Designing an antibody against a bacterial BolA family regulator

The target, a BolA protein family transcriptional regulator: MAMTIEEIEQFIITAVPDAKIEVTDMGGDGEHYSAVVTAASFKGLSRLAQHRLVYDAFGGRMGEELHALKLTTRIAE

The starting antibody Fv: VH: EVQLQESGPSLVKPSQTLSLTCSVTGDSITNDRLSWIRKFPGNKLEYMGYILRSGSAFYHPSLKSRISITRDTSKNQHYLQLSSVTTEDTATYYCANRNFDYWGEGTLVTVSA VL: DIVLTQSPATLSVTPGDSVSLSCRASQSVFMFLHWYQQKSHESPRLLIKYAEILESGIPSRFSGSGSGTDFTLSINSVETEDFGMYFCQQILENPSTFGGGTKLEIK

A model of the two together, with the target as the first chain:
Amino acid sequence: MAMTIEEIEQFIITAVPDAKIEVTDMGGDGEHYSAVVTAASFKGLSRLAQHRLVYDAFGGRMGEELHALKLTTRIAE
Amino acid sequence: EVQLQESGPSLVKPSQTLSLTCSVTGDSITNDRLSWIRKFPGNKLEYMGYILRSGSAFYHPSLKSRISITRDTSKNQHYLQLSSVTTEDTATYYCANRNFDYWGEGTLVTVSA
Amino acid sequence: DIVLTQSPATLSVTPGDSVSLSCRASQSVFMFLHWYQQKSHESPRLLIKYAEILESGIPSRFSGSGSGTDFTLSINSVETEDFGMYFCQQILENPSTFGGGTKLEIK
């Protein structure tokens, strides 16, 4: 079963509790998502480290319930 | 275990419609997303499009005017139709499951006068 | 469309050699890249998913690395059954696209 927007948000907020999250279903297919994640806890992390923190939230679900997620991370001030 | 098998004519004349069937067996989640991919002579792969569990289909923009992907969930079958074919549509056609870990054996379709 | 460029086009090796195959994306695909093997008269076989994860049943001599735009498939100590075509695929954005392939052939 494909992951919903709400489930994607829940996995991210669990891993990054201070995040503000905006998830878009690119093209409405439930398979290709885009997320913008803004968090103060990203401060001091490289963009690669910020992305790793978010992608790790999904663990082994990448390739199971979550097919593709384009990611933009931002530091909250 | 999932098994996929393509079927349909091996020879189609130019301007006709190519029609292929993908039969899915061996898994209770047989109506999940299914993709159609083709391999041209010279080993170039092209992702043609897919159909979702919901029945909504998504198509490669270059094919959008000529392609239709549909399904019959009661038969666990998916269908590819490609209209107005030319010799450039000669290829081996594959279906593949959501995660691309299962592919059909492929069927060679030749478009020739 | 995201273009994937594979190099080299052909790689001639002796069994026992270790090799690396390159896939370069025209824009970042993060880790959303798969690797396939396709032997003559066979369907593509998924080897590596999400850049680095070995598919179940694939020998451990295969490995994948990279993220963003530069990806590598490595085969440690090539065996005779490894000869054939290798393709990369990005699954981040529609339309999904494939590289042009690398032919691994016996020297």
């Amino acid at each position: 079963m494909a992951m919903t927007i709400e489930e994607i948000e829940q996995f991210i907020i669990t891993a990054v509790p201070d995040a503000k999250i905006e998830v878009t279903d690119m093209g409405g297919d439930g398979e290709h998502y885009s997320a913008v994640v803004t968090a103060a806890s990203f401060k001091g992390l490289s963009r690669l480290a910020q992305h790793r923190l978010v992608y790790d939230a999904f663990g082994g679900r990448m390739g199971e319930e979550l097919h593709a997620l384009k990611l933009t991370t931002r530091i909250a001030e | 275990e999932v098994q996929l098998q393509e079927s349909g004519p091996s020879l189609v004349k130019p301007s006709q419609t190519l029609s292929l069937t993908c039969s899915v067996t061996g898994d209770s989640i047989t109506n999940d997303r299914l993709s159609w991919i083709r391999k041209f002579p010279g080993n170039k792969l092209e992702y043609m499009g897919y159909i979702l569990r919901s029945g909504s289909a998504f198509y490669h923009p270059s094919l959008k005017s000529r392609i239709s992907i549909t399904r019959d969930t009661s038969k666990n079958q998916h269908y590819l139709q490609l209209s107005s074919v030319t010799t450039e549509d000669t290829a081996t056609y594959y279906c593949a499951n959501r995660n691309f870990d299962y592919w059909g054996e492929g069927t060679l379709v030749t478009v020739s006068a | 469309d995201i273009v994937l460029t594979q190099s080299p086009a052909t790689l001639s090796v002796t069994p026992g050699d270790s090799v690396s195959l390159s896939c370069r994306a025209s824009q970042s695909v993060f880790m959303f890249l798969h690797w396939y093997q396709q032997k003559s008269h066979e369907s593509p076989r998924l080897l590596i998913k999400y850049a680095e994860i070995l598919e179940s049943g694939i020998p451990s001599r295969f490995s994948g690395s990279g993220s963003g735009t530069d990806f590598t498939l490595s085969i440690n100590s090539v065996e005779t059954e490894d000869f054939g075509m290798y393709f990369c695929q990005q699954i981040l954005e529609n339309p999904s696209t494939f590289g042009g392939g690398t032919k691994l052939e016996i020297k």

The site spans a helical face around H51 and Y55, a strand from A68 to L71, and loops carrying D29, E31 and the stretch from M62 to H67. Antibody residues are marked HC (heavy chain) or LC (light chain) and numbered sequentially along each chain; unmarked residues belong to the target. All structures and binding changes are computational predictions that no measurement has confirmed. Each variant is built on and compared with the reference, the best design so far.

1. HC N99, in CDR-H3, hydrogen bonds to the backbone of G63. What does HC N99T do? Predicted binding is essentially unchanged, and the reference stays. Threonine only grazes G63, which suggests the hydrogen bond contributes little.

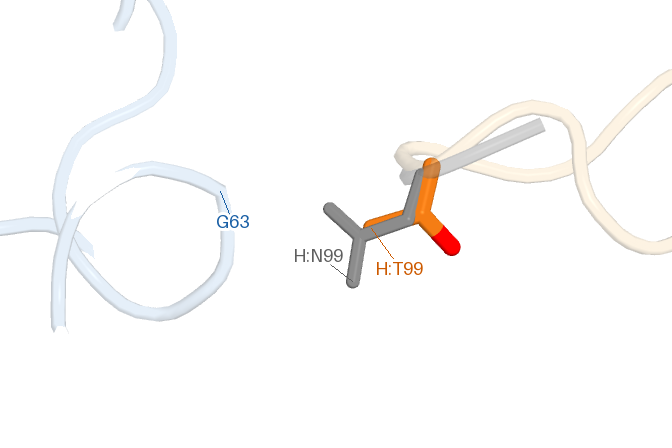
HC N99T near G63, with the old side chain gray, the new one orange and target residues blue. Throughout, dashed lines are the polar contacts of just the one model drawn; the text counts only contacts that most of the models share.

2. LC F32, in CDR-L1, rests against Y55, M62, A68 and L69, while LC Y50, in CDR-L2, touches M62 and G63 and hydrogen bonds to the H67 backbone. How do LC F32L and LC Y50T fare together? Computed binding drops sharply, and no reliable complex emerges. Removing both rings may leave this largely nonpolar patch poorly covered, though their effects cannot be separated.

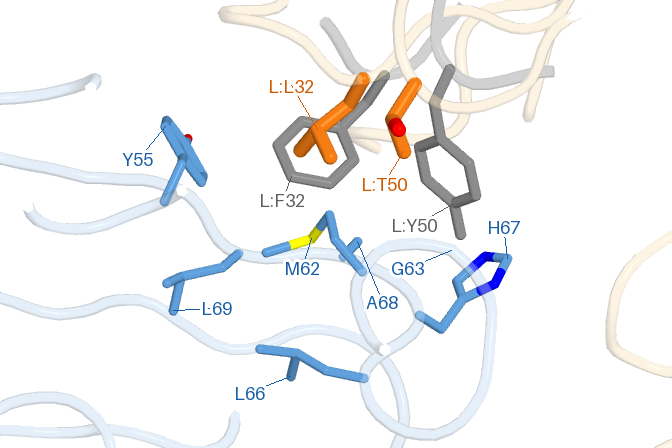
LC F32L and LC Y50T with Y55, M62, G63 and L66 to L69.

3. HC F58, in CDR-H2, touches D29, and LC F30, in CDR-L1, lies against H51, Y55, K70 and L71. What follows from HC F58Y with LC F30Q? Predicted binding is weaker. The tyrosine makes no lasting contact, while the glutamine leaves H51, stays against K70 and L71, and hydrogen bonds to Y55 and the L71 backbone. Even with a new salt bridge from LC E52 to R52, the polar gains apparently fail to repay the lost packing. Either substitution could be responsible.

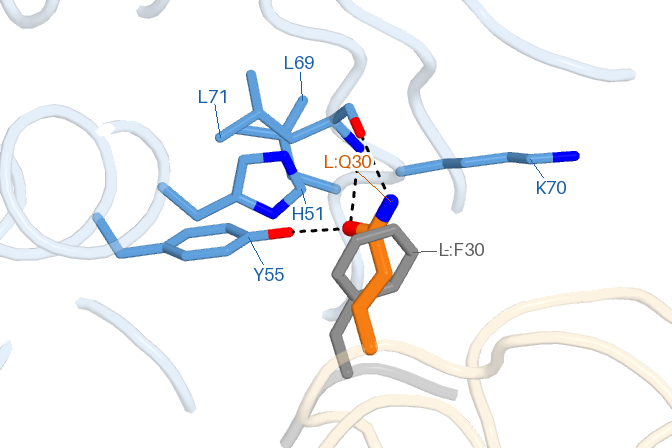
LC F30Q with H51, Y55, L69, K70 and L71.

4. Can LC F32I alone stand in for the ring against Y55, M62, A68 and L69? The result is a large predicted loss, with no trustworthy placement of the antibody. Isoleucine is also hydrophobic, so the patch probably needs the reach and flat shape of phenylalanine.

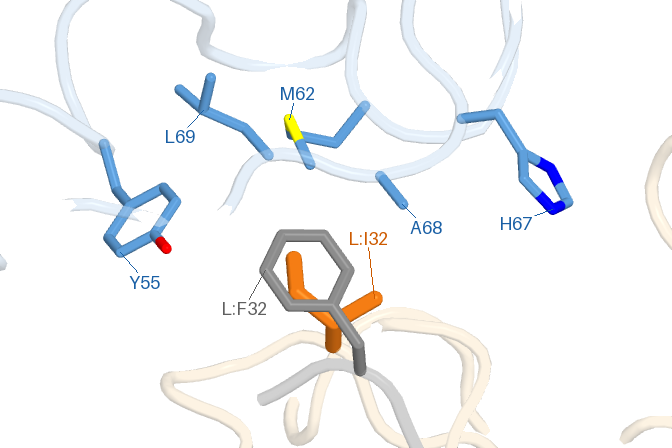
LC F32I with Y55, M62, H67, A68 and L69.

5. LC F30E puts an acid where the ring meets H51, Y55, K70 and L71. How does the site respond? Computed binding goes down. Glutamate makes only a hydrogen bond to H51, with no salt bridge to K70, and HC R98 loses its packing against E31. As with glutamine, a polar group seems a poor trade for the ring.

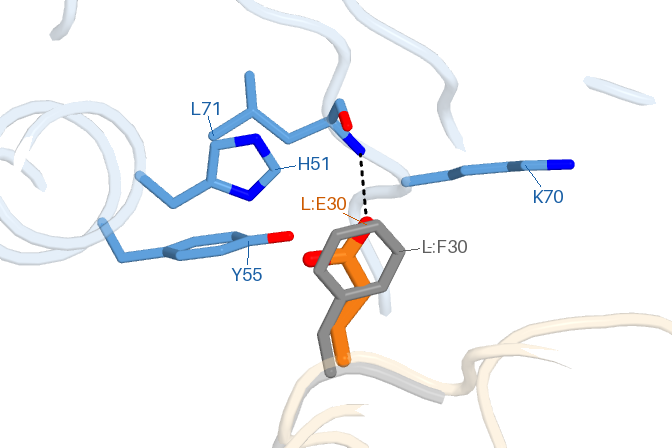
LC F30E with H51, Y55, K70 and L71.

6. HC Y50, in CDR-H2, hydrogen bonds to D29. What happens when HC Y50D joins LC F30V, which replaces the ring beside H51, Y55, K70 and L71? Predicted binding is much weaker, and the bound arrangement is uncertain. Aspartate could repel D29, and valine may be too short to span its patch, but neither is tested alone.

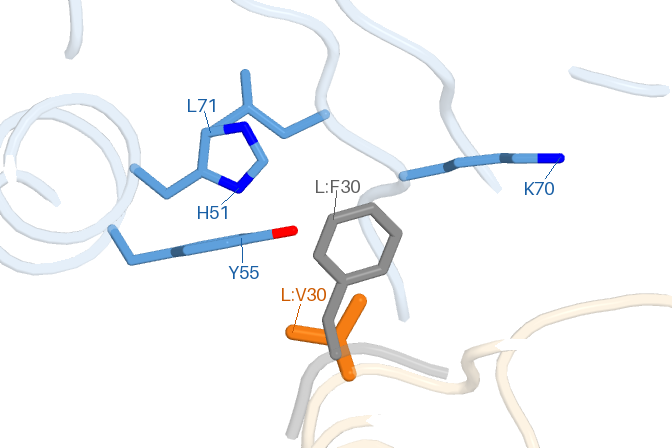
LC F30V with H51, Y55, K70 and L71.

7. HC R98, in CDR-H3, forms a salt bridge with E31 and a hydrogen bond to the E64 backbone; LC L92, in CDR-L3, touches K70. What comes of HC R98Y with LC L92I? There is a predicted gain, and this variant becomes the reference. Tyrosine lies against E31 and H67 and hydrogen bonds to H67, while isoleucine reaches L69 as well as K70. Hydrogen bonds from HC R33 to H67 and from HC N99 to G63 disappear. Better packing may outweigh the polar losses, with the credit belonging to the pair.

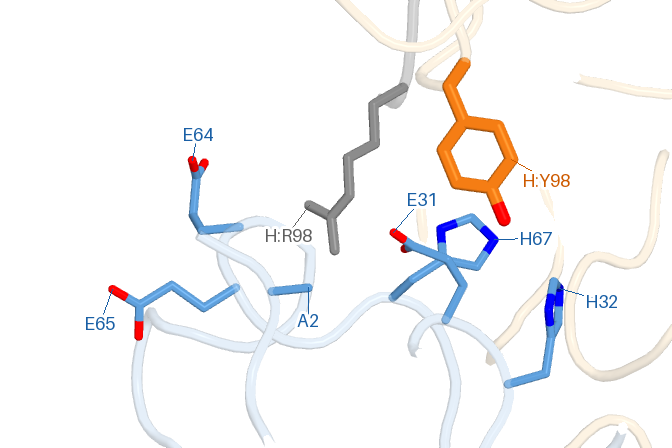
HC R98Y with A2, E31, H32, E64, E65 and H67.

8. LC I92 now sits against L69 and K70. How does LC I92H compare? Computed binding falls steeply, leaving no dependable model of the complex. A polar ring may fit badly where both leucine and isoleucine can nestle against the strand.

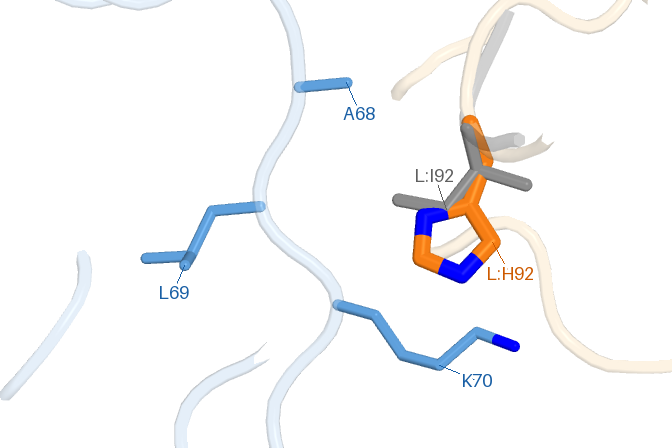
LC I92H overlaid on the reference pose, with A68, L69 and K70.

9. LC Y50 currently touches G63 and hydrogen bonds to the H67 backbone. What does LC Y50A bring? Predicted binding is stronger, making this the new reference. Alanine touches M62, LC F32 extends its contacts to G63 and H67, and HC N99 meets E64, although HC F58 leaves D29. The small side chain probably lets the target loop settle closer to its other partners.

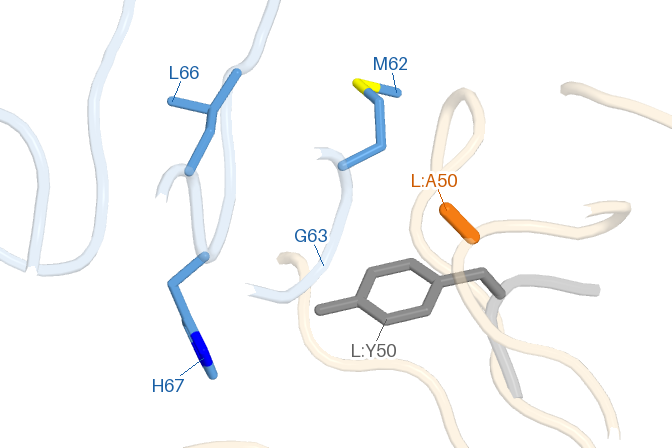
LC Y50A with M62, G63, L66 and H67.

10. LC F32 now contacts Y55, M62, G63, H67, A68 and L69. What is the effect of LC F32S? Computed binding goes down a long way. Serine merely brushes the patch, LC F30 loses H51, LC M31 loses M62, and HC R33 no longer packs against E31. HC N99 gains a hydrogen bond to E64, but that seems small compensation for a ring that also appears to steady its neighbors.

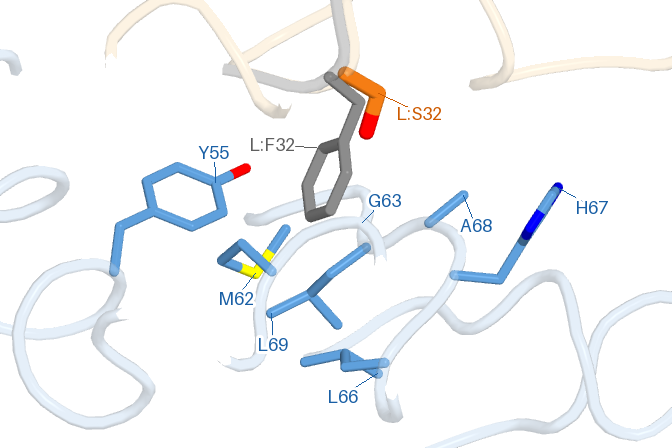
LC F32S with Y55, M62, G63 and L66 to L69.

11. HC R53, in CDR-H2, only skims M1. Does HC R53F make a difference? It brings a large predicted loss. Phenylalanine finds no consistent partner, and HC F58 regains D29. These contacts do not explain the result, though losing a positive charge near an acidic loop might contribute.

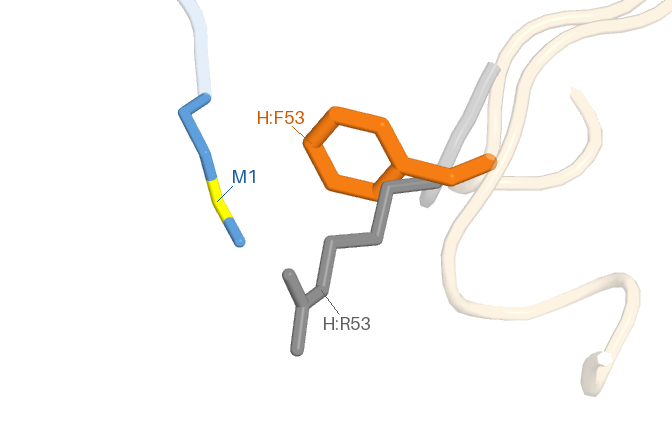
HC R53F near M1.

12. HC N31, in CDR-H1, has no regular target contact, while LC F32 covers Y55 and residues from M62 to L69. Where do HC N31W and LC F32P lead? Predicted binding is far weaker, with no convincing docked structure. Proline removes the ring and constrains the backbone, which could be enough given the other substitutions at LC F32. The tryptophan's effect is unknown.

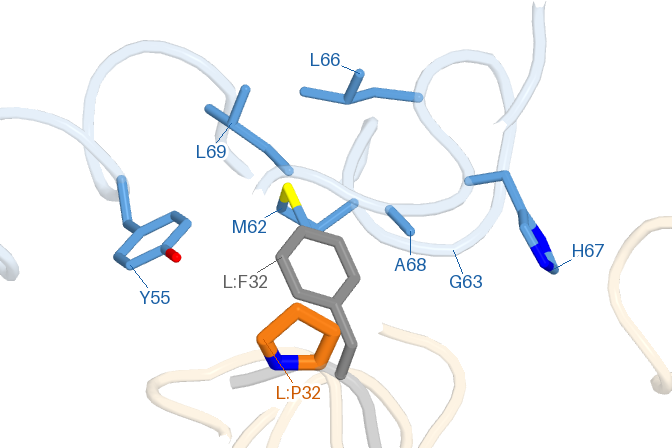
LC F32P with Y55, M62, G63 and L66 to L69.

13. HC L52, in CDR-H2, leans on D29 and E31. What does HC L52H change? Computed binding goes up, and the variant takes over as the reference. Histidine hydrogen bonds to the D29 backbone, while HC R33 loses packing against E31 but keeps its salt bridge. A hydrogen bond donor plausibly suits this acidic loop better than a purely nonpolar side chain.

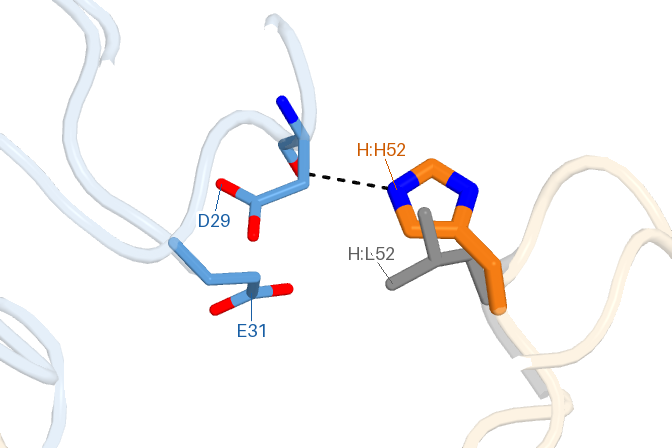
HC L52H with D29 and E31.

14. LC A50 touches M62. How does LC A50L fare? Predicted binding is much weaker. Leucine reaches both M62 and G63, and LC N94 hydrogen bonds to D29, but LC F32 loses G63 and H67, and HC N99 loses E64. These are the contacts that arrived with alanine, so leucine may, like tyrosine, hold the loop away.

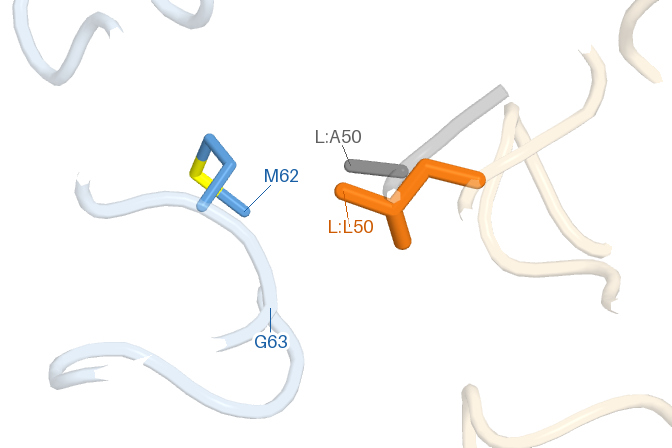
LC A50L with M62 and G63.

15. HC R33, in CDR-H1, forms a salt bridge with E31, and HC F100, in CDR-H3, lightly contacts H67. What results from HC R33F with HC F100E? The predicted loss is large, and the antibody cannot be placed reliably. The pair removes the salt bridge and adds negative charge near an acidic surface; either could be to blame.

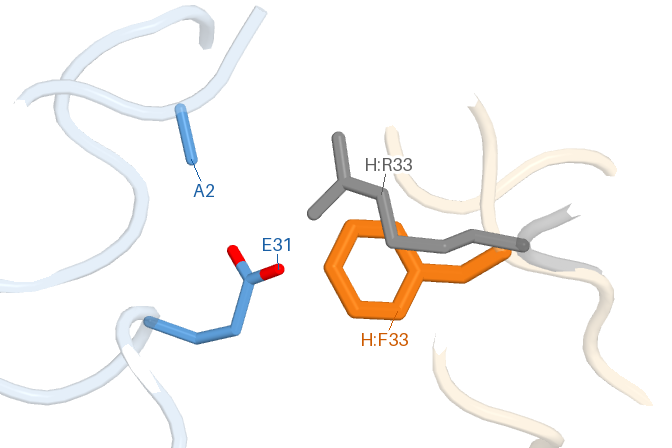
HC R33F overlaid on the reference pose, with A2 and E31.

The best design is variant 13, which carries HC L52H, HC R98Y, LC Y50A and LC L92I. Its interface is modelled with confidence, and its predicted binding is far stronger than that of the starting antibody.

Its sequence: VH: EVQLQESGPSLVKPSQTLSLTCSVTGDSITNDRLSWIRKFPGNKLEYMGYIHRSGSAFYHPSLKSRISITRDTSKNQHYLQLSSVTTEDTATYYCANYNFDYWGEGTLVTVSA VL: DIVLTQSPATLSVTPGDSVSLSCRASQSVFMFLHWYQQKSHESPRLLIKAAEILESGIPSRFSGSGSGTDFTLSINSVETEDFGMYFCQQIIENPSTFGGGTKLEIK

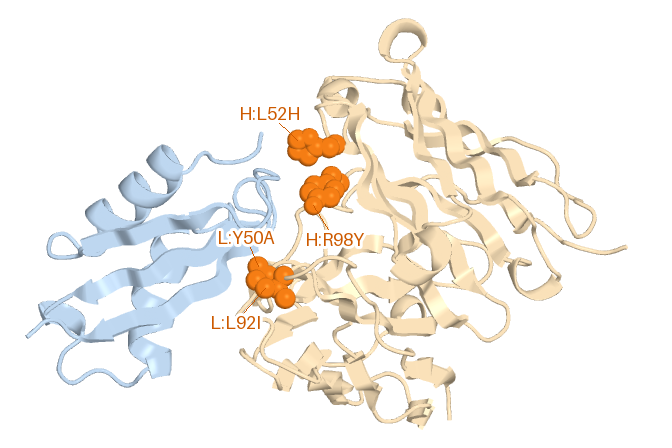
The final complex, with the target pale blue, the antibody pale orange and side chains that differ from the start as orange spheres.

For this target, the predictions favor aromatic rings at LC F32, against Y55 and the M62 to L69 stretch, and at LC F30, against H51, Y55, K70 and L71. They favor a small side chain at LC 50 and a branched hydrophobic one at LC 92, beside K70. Along the D29 and E31 loop, they favor a hydrogen bond donor at HC 52 and keeping HC R53. Tyrosine at HC 98 and arginine at HC 33 also look suitable, though each is tested only within a pair of substitutions. The predictions argue against shrinking either CDR-L1 ring or making it polar, crowding LC 50, or putting histidine at LC 92, and they give no support to adding acidic side chains.